Scientist: The surface this nanobody covers is mostly loops and strands, with aromatic side chains, a methionine and several lysines. It belongs to an MmcQ/YjbR family DNA-binding protein from Bacteroidales.

Target: MDIETAREYCLAKKAVTECLPFDEYSLVMKVMNKMFVLIDLEGSNKICMKCDPEYAIELREHYSSIEGAYHFNKKYWNQIFLDGDVDDKLIKSLIDHAYEEVLKKFTKKMRAEYDALP

Starting nanobody: EVQLVESGGGLVQPGGSLRLSCAASGRTISGYAMAWYRQAPGKGRELVAGITSRGRTTYADSVKGRFTISRDNAKNTLYLQMNSLRPEDTAVYYCAALRSNLQDVGGLDDDDWQYWGQGTLVTVSS

Computed backbone of the complex, before any changes:
């Protein structure tokens, strides 16, 4: 999958917005203003994804194209090269995982606001 | 690699003032967003104040008007001036840093920040 497909997959999820909080080339996907995916726009075919820290270690052990994210806390963020050893099904699963990891940390107030959105 | 060391914590009476410092080493902080977080016993870590690489500030509602975050890039140091202190301000205060051009820091969770200090204890008690 290419970065535009990954972007569209993120944006199709409930309450997702995008912004450029770091530089002109780092497109960040947010849910309720909380970051879950970063897409590199400089042609590297790289995305960063929030991840459960134990699962992040497991993924890095099994896939050469998965490593600790440069832009974030490497304990909680992976980066992945889309043209590497990870197929589209797993990439979508990791995007889903990143989204759910953010939702798990919502306060009761944030969860109520999220649930009220269409 | 950036290393962060907080200082200036201590015991202070309600209504008093305290200034925290966070000394950075390894890299200059000029390209970094920075923040103060705090964690009271038995509670989660919460944002107190943030400052972008360009100097734009964000404050938690509970401290707005009482606390001032500032940075001195020449000294490679982040500050938190705390005035009108209250017992509920009692916590361990942590400095955090992230290389970024963020317009504000309000969208960051504690697990997003690249670097953390070890914390400094502030106790507000009569």
């Amino acid at each position: 999958m290419d970065i535009e497909t990954a972007r569209e997959y993120c944006l199709a999820k409930k309450a997702v917005t995008e912004c450029l909080p770091f530089d002109e080339y780092s497109l960040v996907m947010k849910v309720m203003n909380k970051m879950f995916v970063l897409i590199d726009l400089e042609g590297s075919n790289k995305i960063c994804m929030k991840c459960d820290p134990e699962y992040a270690i497991e993924l890095r052990e099994h896939y050469s194209s998965i490593e600790g994210a440069y832009h974030f806390n490497k304990k909680y963020w992976n980066q992945i090269f889309l043209d590497g050893d990870v197929d589209d099904k797993l990439i979508k699963s990791l995007i889903d995982h990143a989204y759910e990891e953010v939702l798990k940390k919502f306060t009761k107030k944030m969860r109520a606001e999220y649930d009220a959105l269409p | 690699e950036v290393q962060l060391v907080e200082s200036g914590g201590g015991l202070v009476q309600p209504g008093g003032s305290l200034r925290l410092s966070c000394a950075a080493s390894g890299r200059t902080i000029s390209g970094y967003a920075m923040a103060w977080y705090r964690q009271a016993p038995g509670k989660g870590r919460e944002l107190v104040a943030g400052i972008t690489s360009r100097g734009r500030t964000t404050y938690a509602d509970s401290v707005k008007g009482r606390f001032t975050i500032s940075r001195d890039n020449a000294k490679n140091t982040l500050y938190l001036q705390m005035n009108s202190l209250r017992p509920e301000d009692t916590a361990v205060y942590y400095c955090a840093a992230l290389r970024s051009n963020l317009q504000d820091v309000g969208g960051l969770d504690d697990d997003d920040w690249q670097y953390w200090g070890q914390g400094t204890l502030v106790t507000v008690s009569s």

Numbering runs sequentially along each chain, without an antibody scheme. How do they meet?

Colleague: Through the binder's CDR3 loop. Its D109, D111 and D112 pair with target lysines, while nearby residues lie against the target's P21, F22 and M35. Every structure and outcome we discuss is computed, and none is measured in an assay.

Scientist: Take G106E/D109K/W113Y. On the target, G106 grazes N33 and K34, D109 forms salt bridges with K34 and K50, and W113's backbone bonds to N73.

Colleague: Predicted binding is far weaker, with no reliable pose. Putting a lysine opposite lysines may turn attraction into repulsion. The starting design remains the parent, the best so far, on which replacements are made.

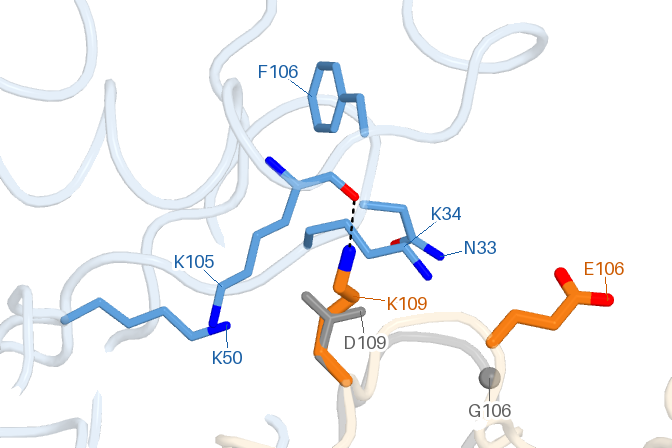
Binder D109K and G106E near target K34 and K50, with old side chains gray, new ones orange and target residues blue. Only one of the repeated predictions is pictured each time, with dashes for its possible hydrogen bonds; the discussion ignores those that don't recur across predictions.

Scientist: And L108D/D112W? Both old residues touch target M35, and D112 also bonds to the target's K50, N73 and W77.

Colleague: It comes out far behind in the prediction and cannot be placed confidently. Charge beside methionine or bulk at 112 could be responsible.

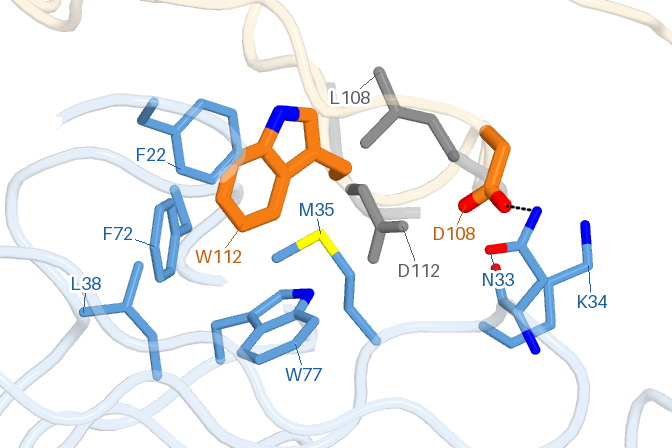
Binder D112W and L108D near target M35, F72 and W77.

Scientist: What about L102T/D111E/D112W? L102 rests on target P21 and shares a backbone hydrogen bond with it; D111 pairs with target K50 and K105.

Colleague: The design is predicted to bind far worse. Its pose is uncertain, so contacts offer no explanation.

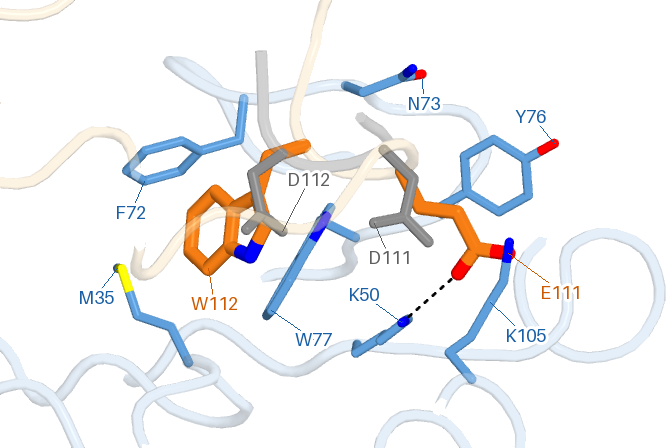
Binder D111E and D112W near target K50, W77 and K105.

Scientist: And L102I/D111T/D112W, at those same positions?

Colleague: Predicted binding is weaker, again without a dependable pose. The recurring tryptophan is a suspect, though not isolated.

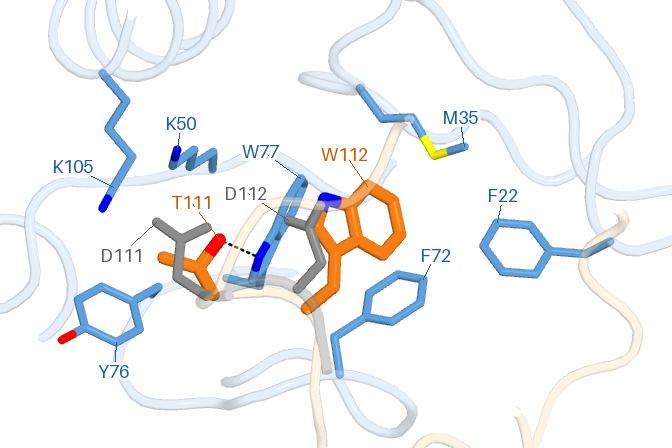
Binder D112W and D111T near target K50, Y76 and W77.

Scientist: Consider S100K/N101Q/L102G. S100 touches target F22, and the other two bond to the backbone of target P21.

Colleague: It is predicted to be tolerated, without gain, so the parent stays. K100 reaches target D23, S26 and H71. Positions 101 and 102 lose their bonds, but binder Q103 picks one up with P21, perhaps compensating.

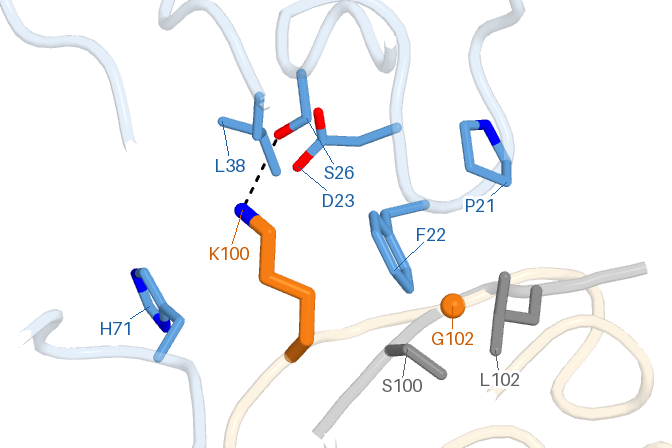
Binder S100K and L102G near target P21, F22 and D23.

Scientist: What of G106E/D112Y/W113H, where the parent skims target K34, pairs with K50 and bonds to N73?

Colleague: It falls far behind in the prediction, with no settled pose. Another aromatic at 112 suggests crowding, although its companions may contribute.

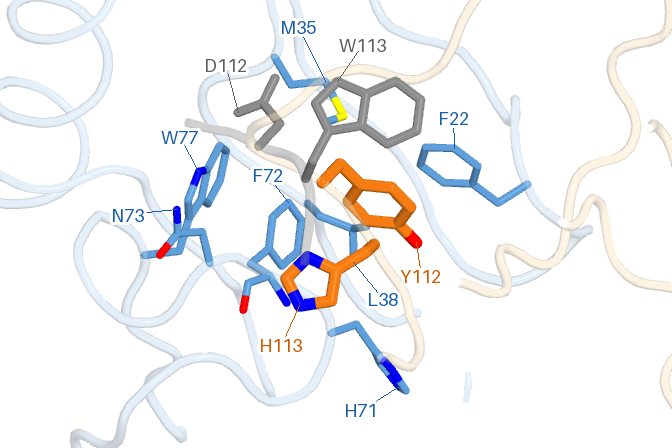
Binder D112Y and W113H near target F72, N73 and W77.

Scientist: And L102V/D111Y/Q114W? L102 meets target P21, D111 the lysines, and Q114 the target's Y70, H71 and F72.

Colleague: Predicted binding is much weaker, and the placement is unreliable. Large rings may fit poorly where polar side chains made bonds.

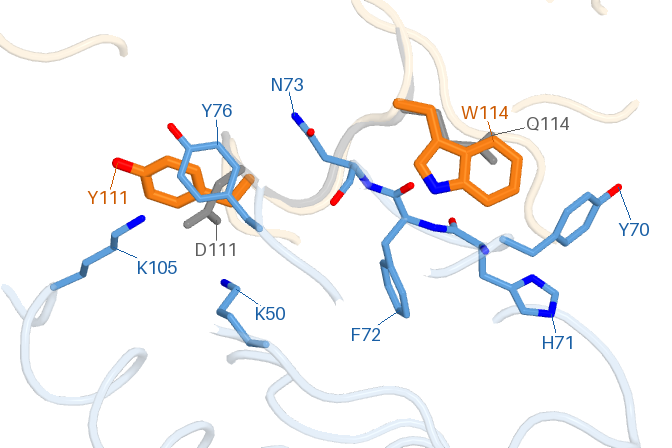
Binder Q114W and D111Y, laid onto the parent's pose, near target K50, H71 and Y76.

Scientist: How does S100R/L102V/G106S fare? The old residues touch target F22, P21 and, faintly, N33 and K34.

Colleague: It comes out level in the prediction and is not kept. R100 lies along target F22, H71 and F72, while binder L108 leaves M35, so gains and losses may cancel.

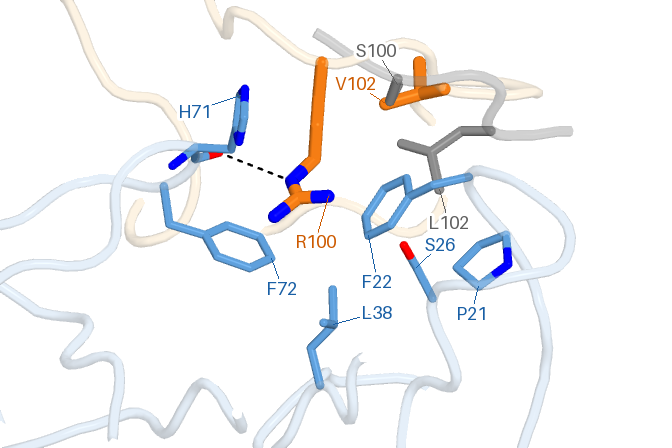
Binder S100R and L102V near target F22, H71 and F72.

Scientist: And G106A/L108H? The glycine hardly reaches the target, and the leucine sits against target M35.

Colleague: The pair is predicted to be very damaging, leaving no trustworthy pose. Position 108 may need a nonpolar side chain, since aspartate also appears in a losing design.

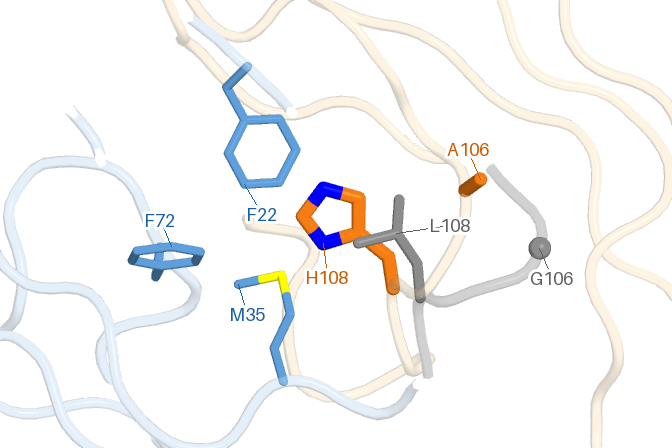
Binder L108H and G106A near target F22, M35 and F72.

Scientist: What about S100F/W113F? The serine touches target F22, and the tryptophan's backbone bonds to target N73.

Colleague: The modelled interface improves, and this becomes the parent. F100 contacts target P21, F22 and M35, F113 keeps the backbone bond, and binder D104 gains a bond to N33. Covering more nonpolar surface probably helps, though the replacements are not separated.

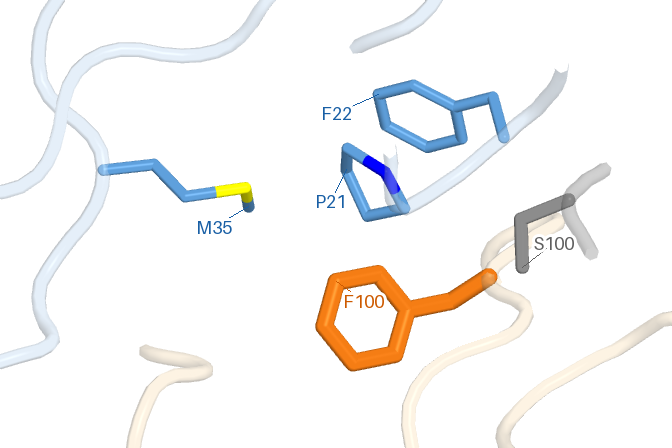
Binder S100F near target P21, F22 and M35.

Scientist: From there, F100V/G106T/G107I? F100 has those contacts, G106's backbone now bonds to target K34, and G107 only brushes target N33, K34 and M35.

Colleague: Predicted binding is far stronger, making this the parent. I107 settles against target P21 and M35, T106 adds a hydrogen bond to N33, and binder L108's backbone bonds to K34. V100 retains only F22. Replacing two glycines may both fill space and stiffen the loop.

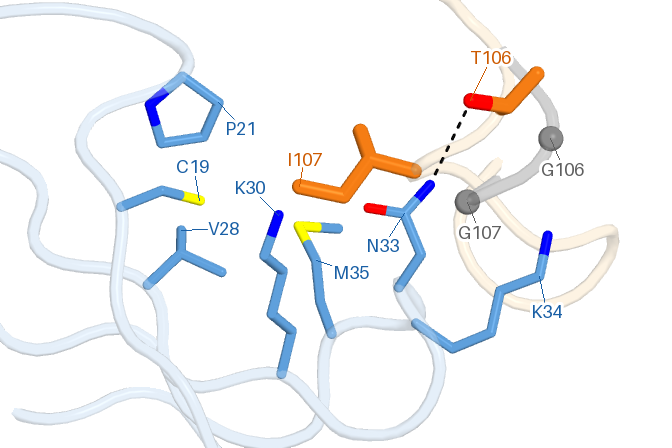
Binder G107I and G106T near target P21, N33, K34 and M35.

Scientist: And V100F/Q103N/D112T? V100 touches target F22, Q103 has no steady partner, and D112 engages target M35, K50, N73 and W77.

Colleague: This comes out ahead in the prediction and is carried forward. F100 meets target F22, H71 and F72, and N103 bonds to P21 backbone to backbone. T112 rests on F72 and keeps the N73 bond, while binder D111 picks up a salt bridge to K50. So 112 apparently needs compactness more than charge.

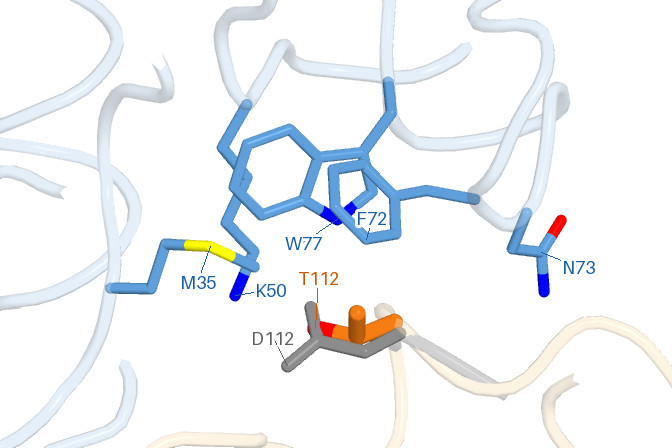
Binder D112T near target K50, F72 and N73.

Scientist: What does F113K/Q114Y do? F113's backbone bonds to target N73, and Q114 bonds to the backbone of target Y70 and H71.

Colleague: It is predicted to bind far worse, with no convincing pose. Tyrosine may not reproduce glutamine's bonds, and added positive charge may suit this lysine-rich site poorly.

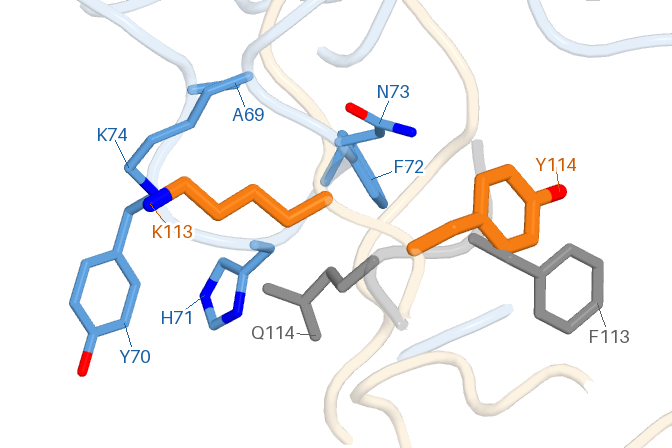
Binder Q114Y and F113K, laid onto the parent's pose, near target Y70, H71 and N73.

Scientist: And F100S/N103K/T112D? F100 sits among the target's rings, N103 on its P21, and T112 at its F72 and N73.

Colleague: The modelled interface deteriorates sharply. D112 recovers target K50 and W77, and K103 keeps the P21 bond, but S100 scarcely reaches F22 and binder Q114 loses contacts. Lost aromatic packing is a plausible cause.

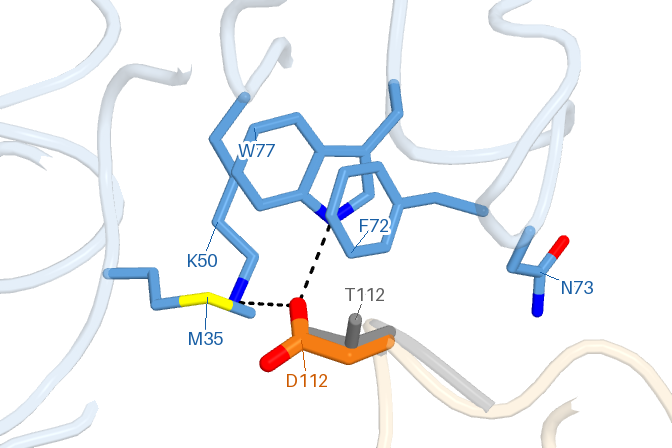
Binder T112D near target K50, N73 and W77.

Scientist: How about F100S/I107G/F113W? Besides F100's ring contacts, I107 touches target P21 and bonds to M35's backbone, and F113 bonds to target N73.

Colleague: It lands far behind in the prediction. S100 still touches F22 and W113 holds N73, but G107 makes only glancing contact, and binder T106 and L108 lose their hydrogen bonds. Isoleucine may hold that whole stretch in place.

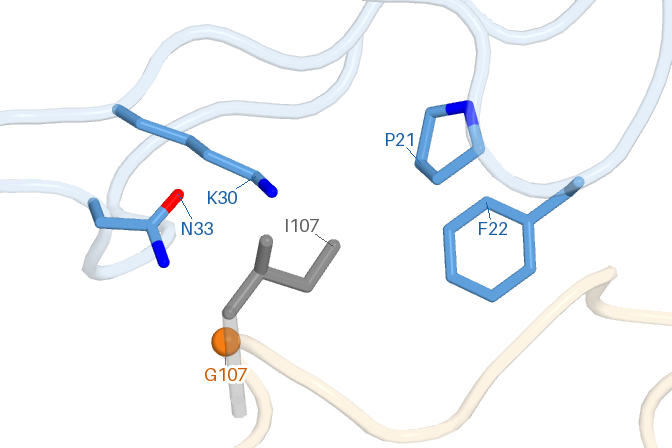
Binder I107G near target P21, K30 and N33.

Scientist: And N101F/I107S/D111S? N101 grazes target P21 and F22, I107 rests on P21, and D111 lies against target Y76 while pairing with K50 and K105.

Colleague: Predicted binding is far weaker. F101 gains packing with F22, but S107 trades P21 for target K30, and S111 offers K50 only a hydrogen bond. The lost salt bridges and nonpolar contact probably outweigh the gain.

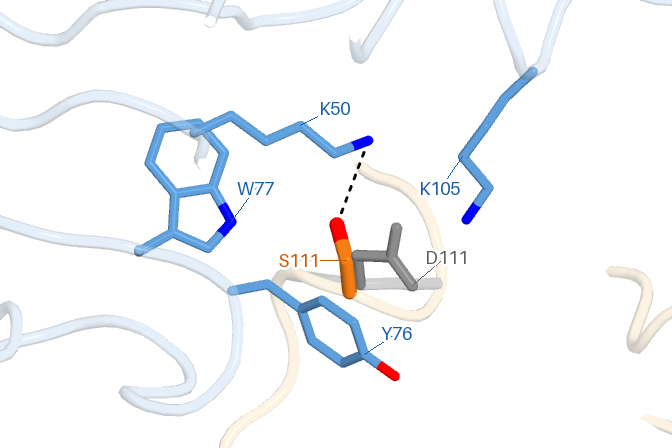
Binder D111S near target K50, Y76, W77 and K105.

Scientist: What of F100S/I107M/D111T, where the parent holds the target's rings, P21 and lysines, respectively?

Colleague: The combination is predicted to be highly damaging. M107 spreads across target C19, P21, N33 and M35, but S100 keeps only F22, and binder N103 leaves P21. T111 touches both lysines without salt bridges, suggesting that shape cannot substitute for charge there, although all three replacements may contribute.

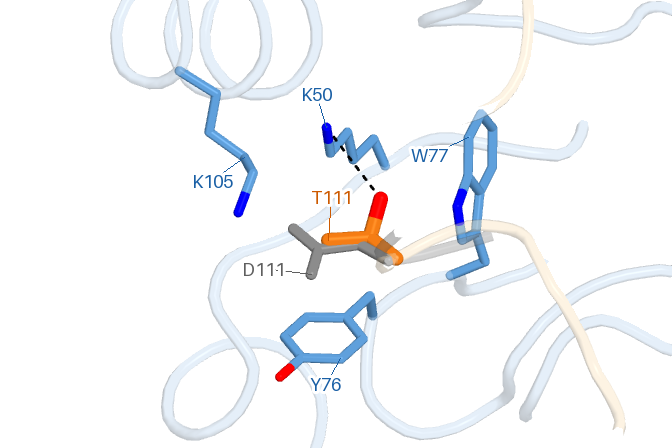
Binder D111T near target K50, Y76, W77 and K105.

Scientist: Which design is best overall?

Colleague: The one carrying S100F/Q103N/G106T/G107I/D112T/W113F. It is predicted to bind far better than the start, with a confidently modelled interface.

Its sequence: EVQLVESGGGLVQPGGSLRLSCAASGRTISGYAMAWYRQAPGKGRELVAGITSRGRTTYADSVKGRFTISRDNAKNTLYLQMNSLRPEDTAVYYCAALRFNLNDVTILDDDTFQYWGQGTLVTVSS

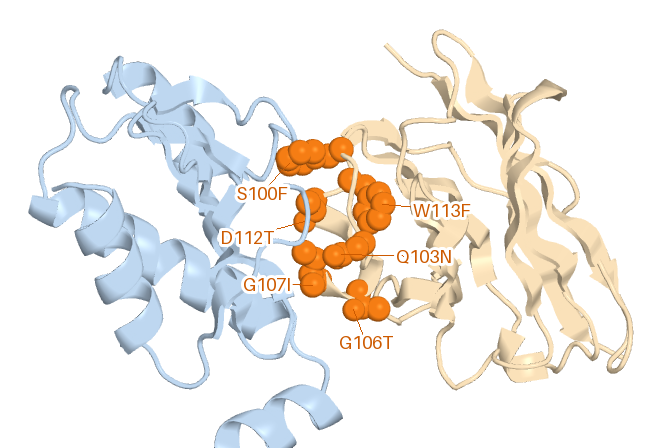
The whole final complex, with the target pale blue, the binder pale orange and side chains that differ from the start as orange spheres.

Scientist: What does this target want from a binder?

Colleague: The replacements come in groups, so individual preferences are inferred. The predictions favor a CDR3 with an acidic stretch, D109, D110 and D111, facing target K50 and K105. Beside it they favor nonpolar side chains: isoleucine at 107 against target P21, leucine at 108, and phenylalanine at 100 among target F22, H71 and F72, though valine also serves at 100.

Compact polar residues complete the interface, with N103 at target P21, T106 at target N33 and K34, and T112 at target F72 and N73. The binder's Q114 bonds to the target backbone, and its F113 uses its own backbone to hold N73.

The predictions argue against reversing the binder's charge at 109 or removing it at 111, placing large rings at 112 or 114, making 108 polar, and shrinking 100 or 107 to serine or 107 to glycine.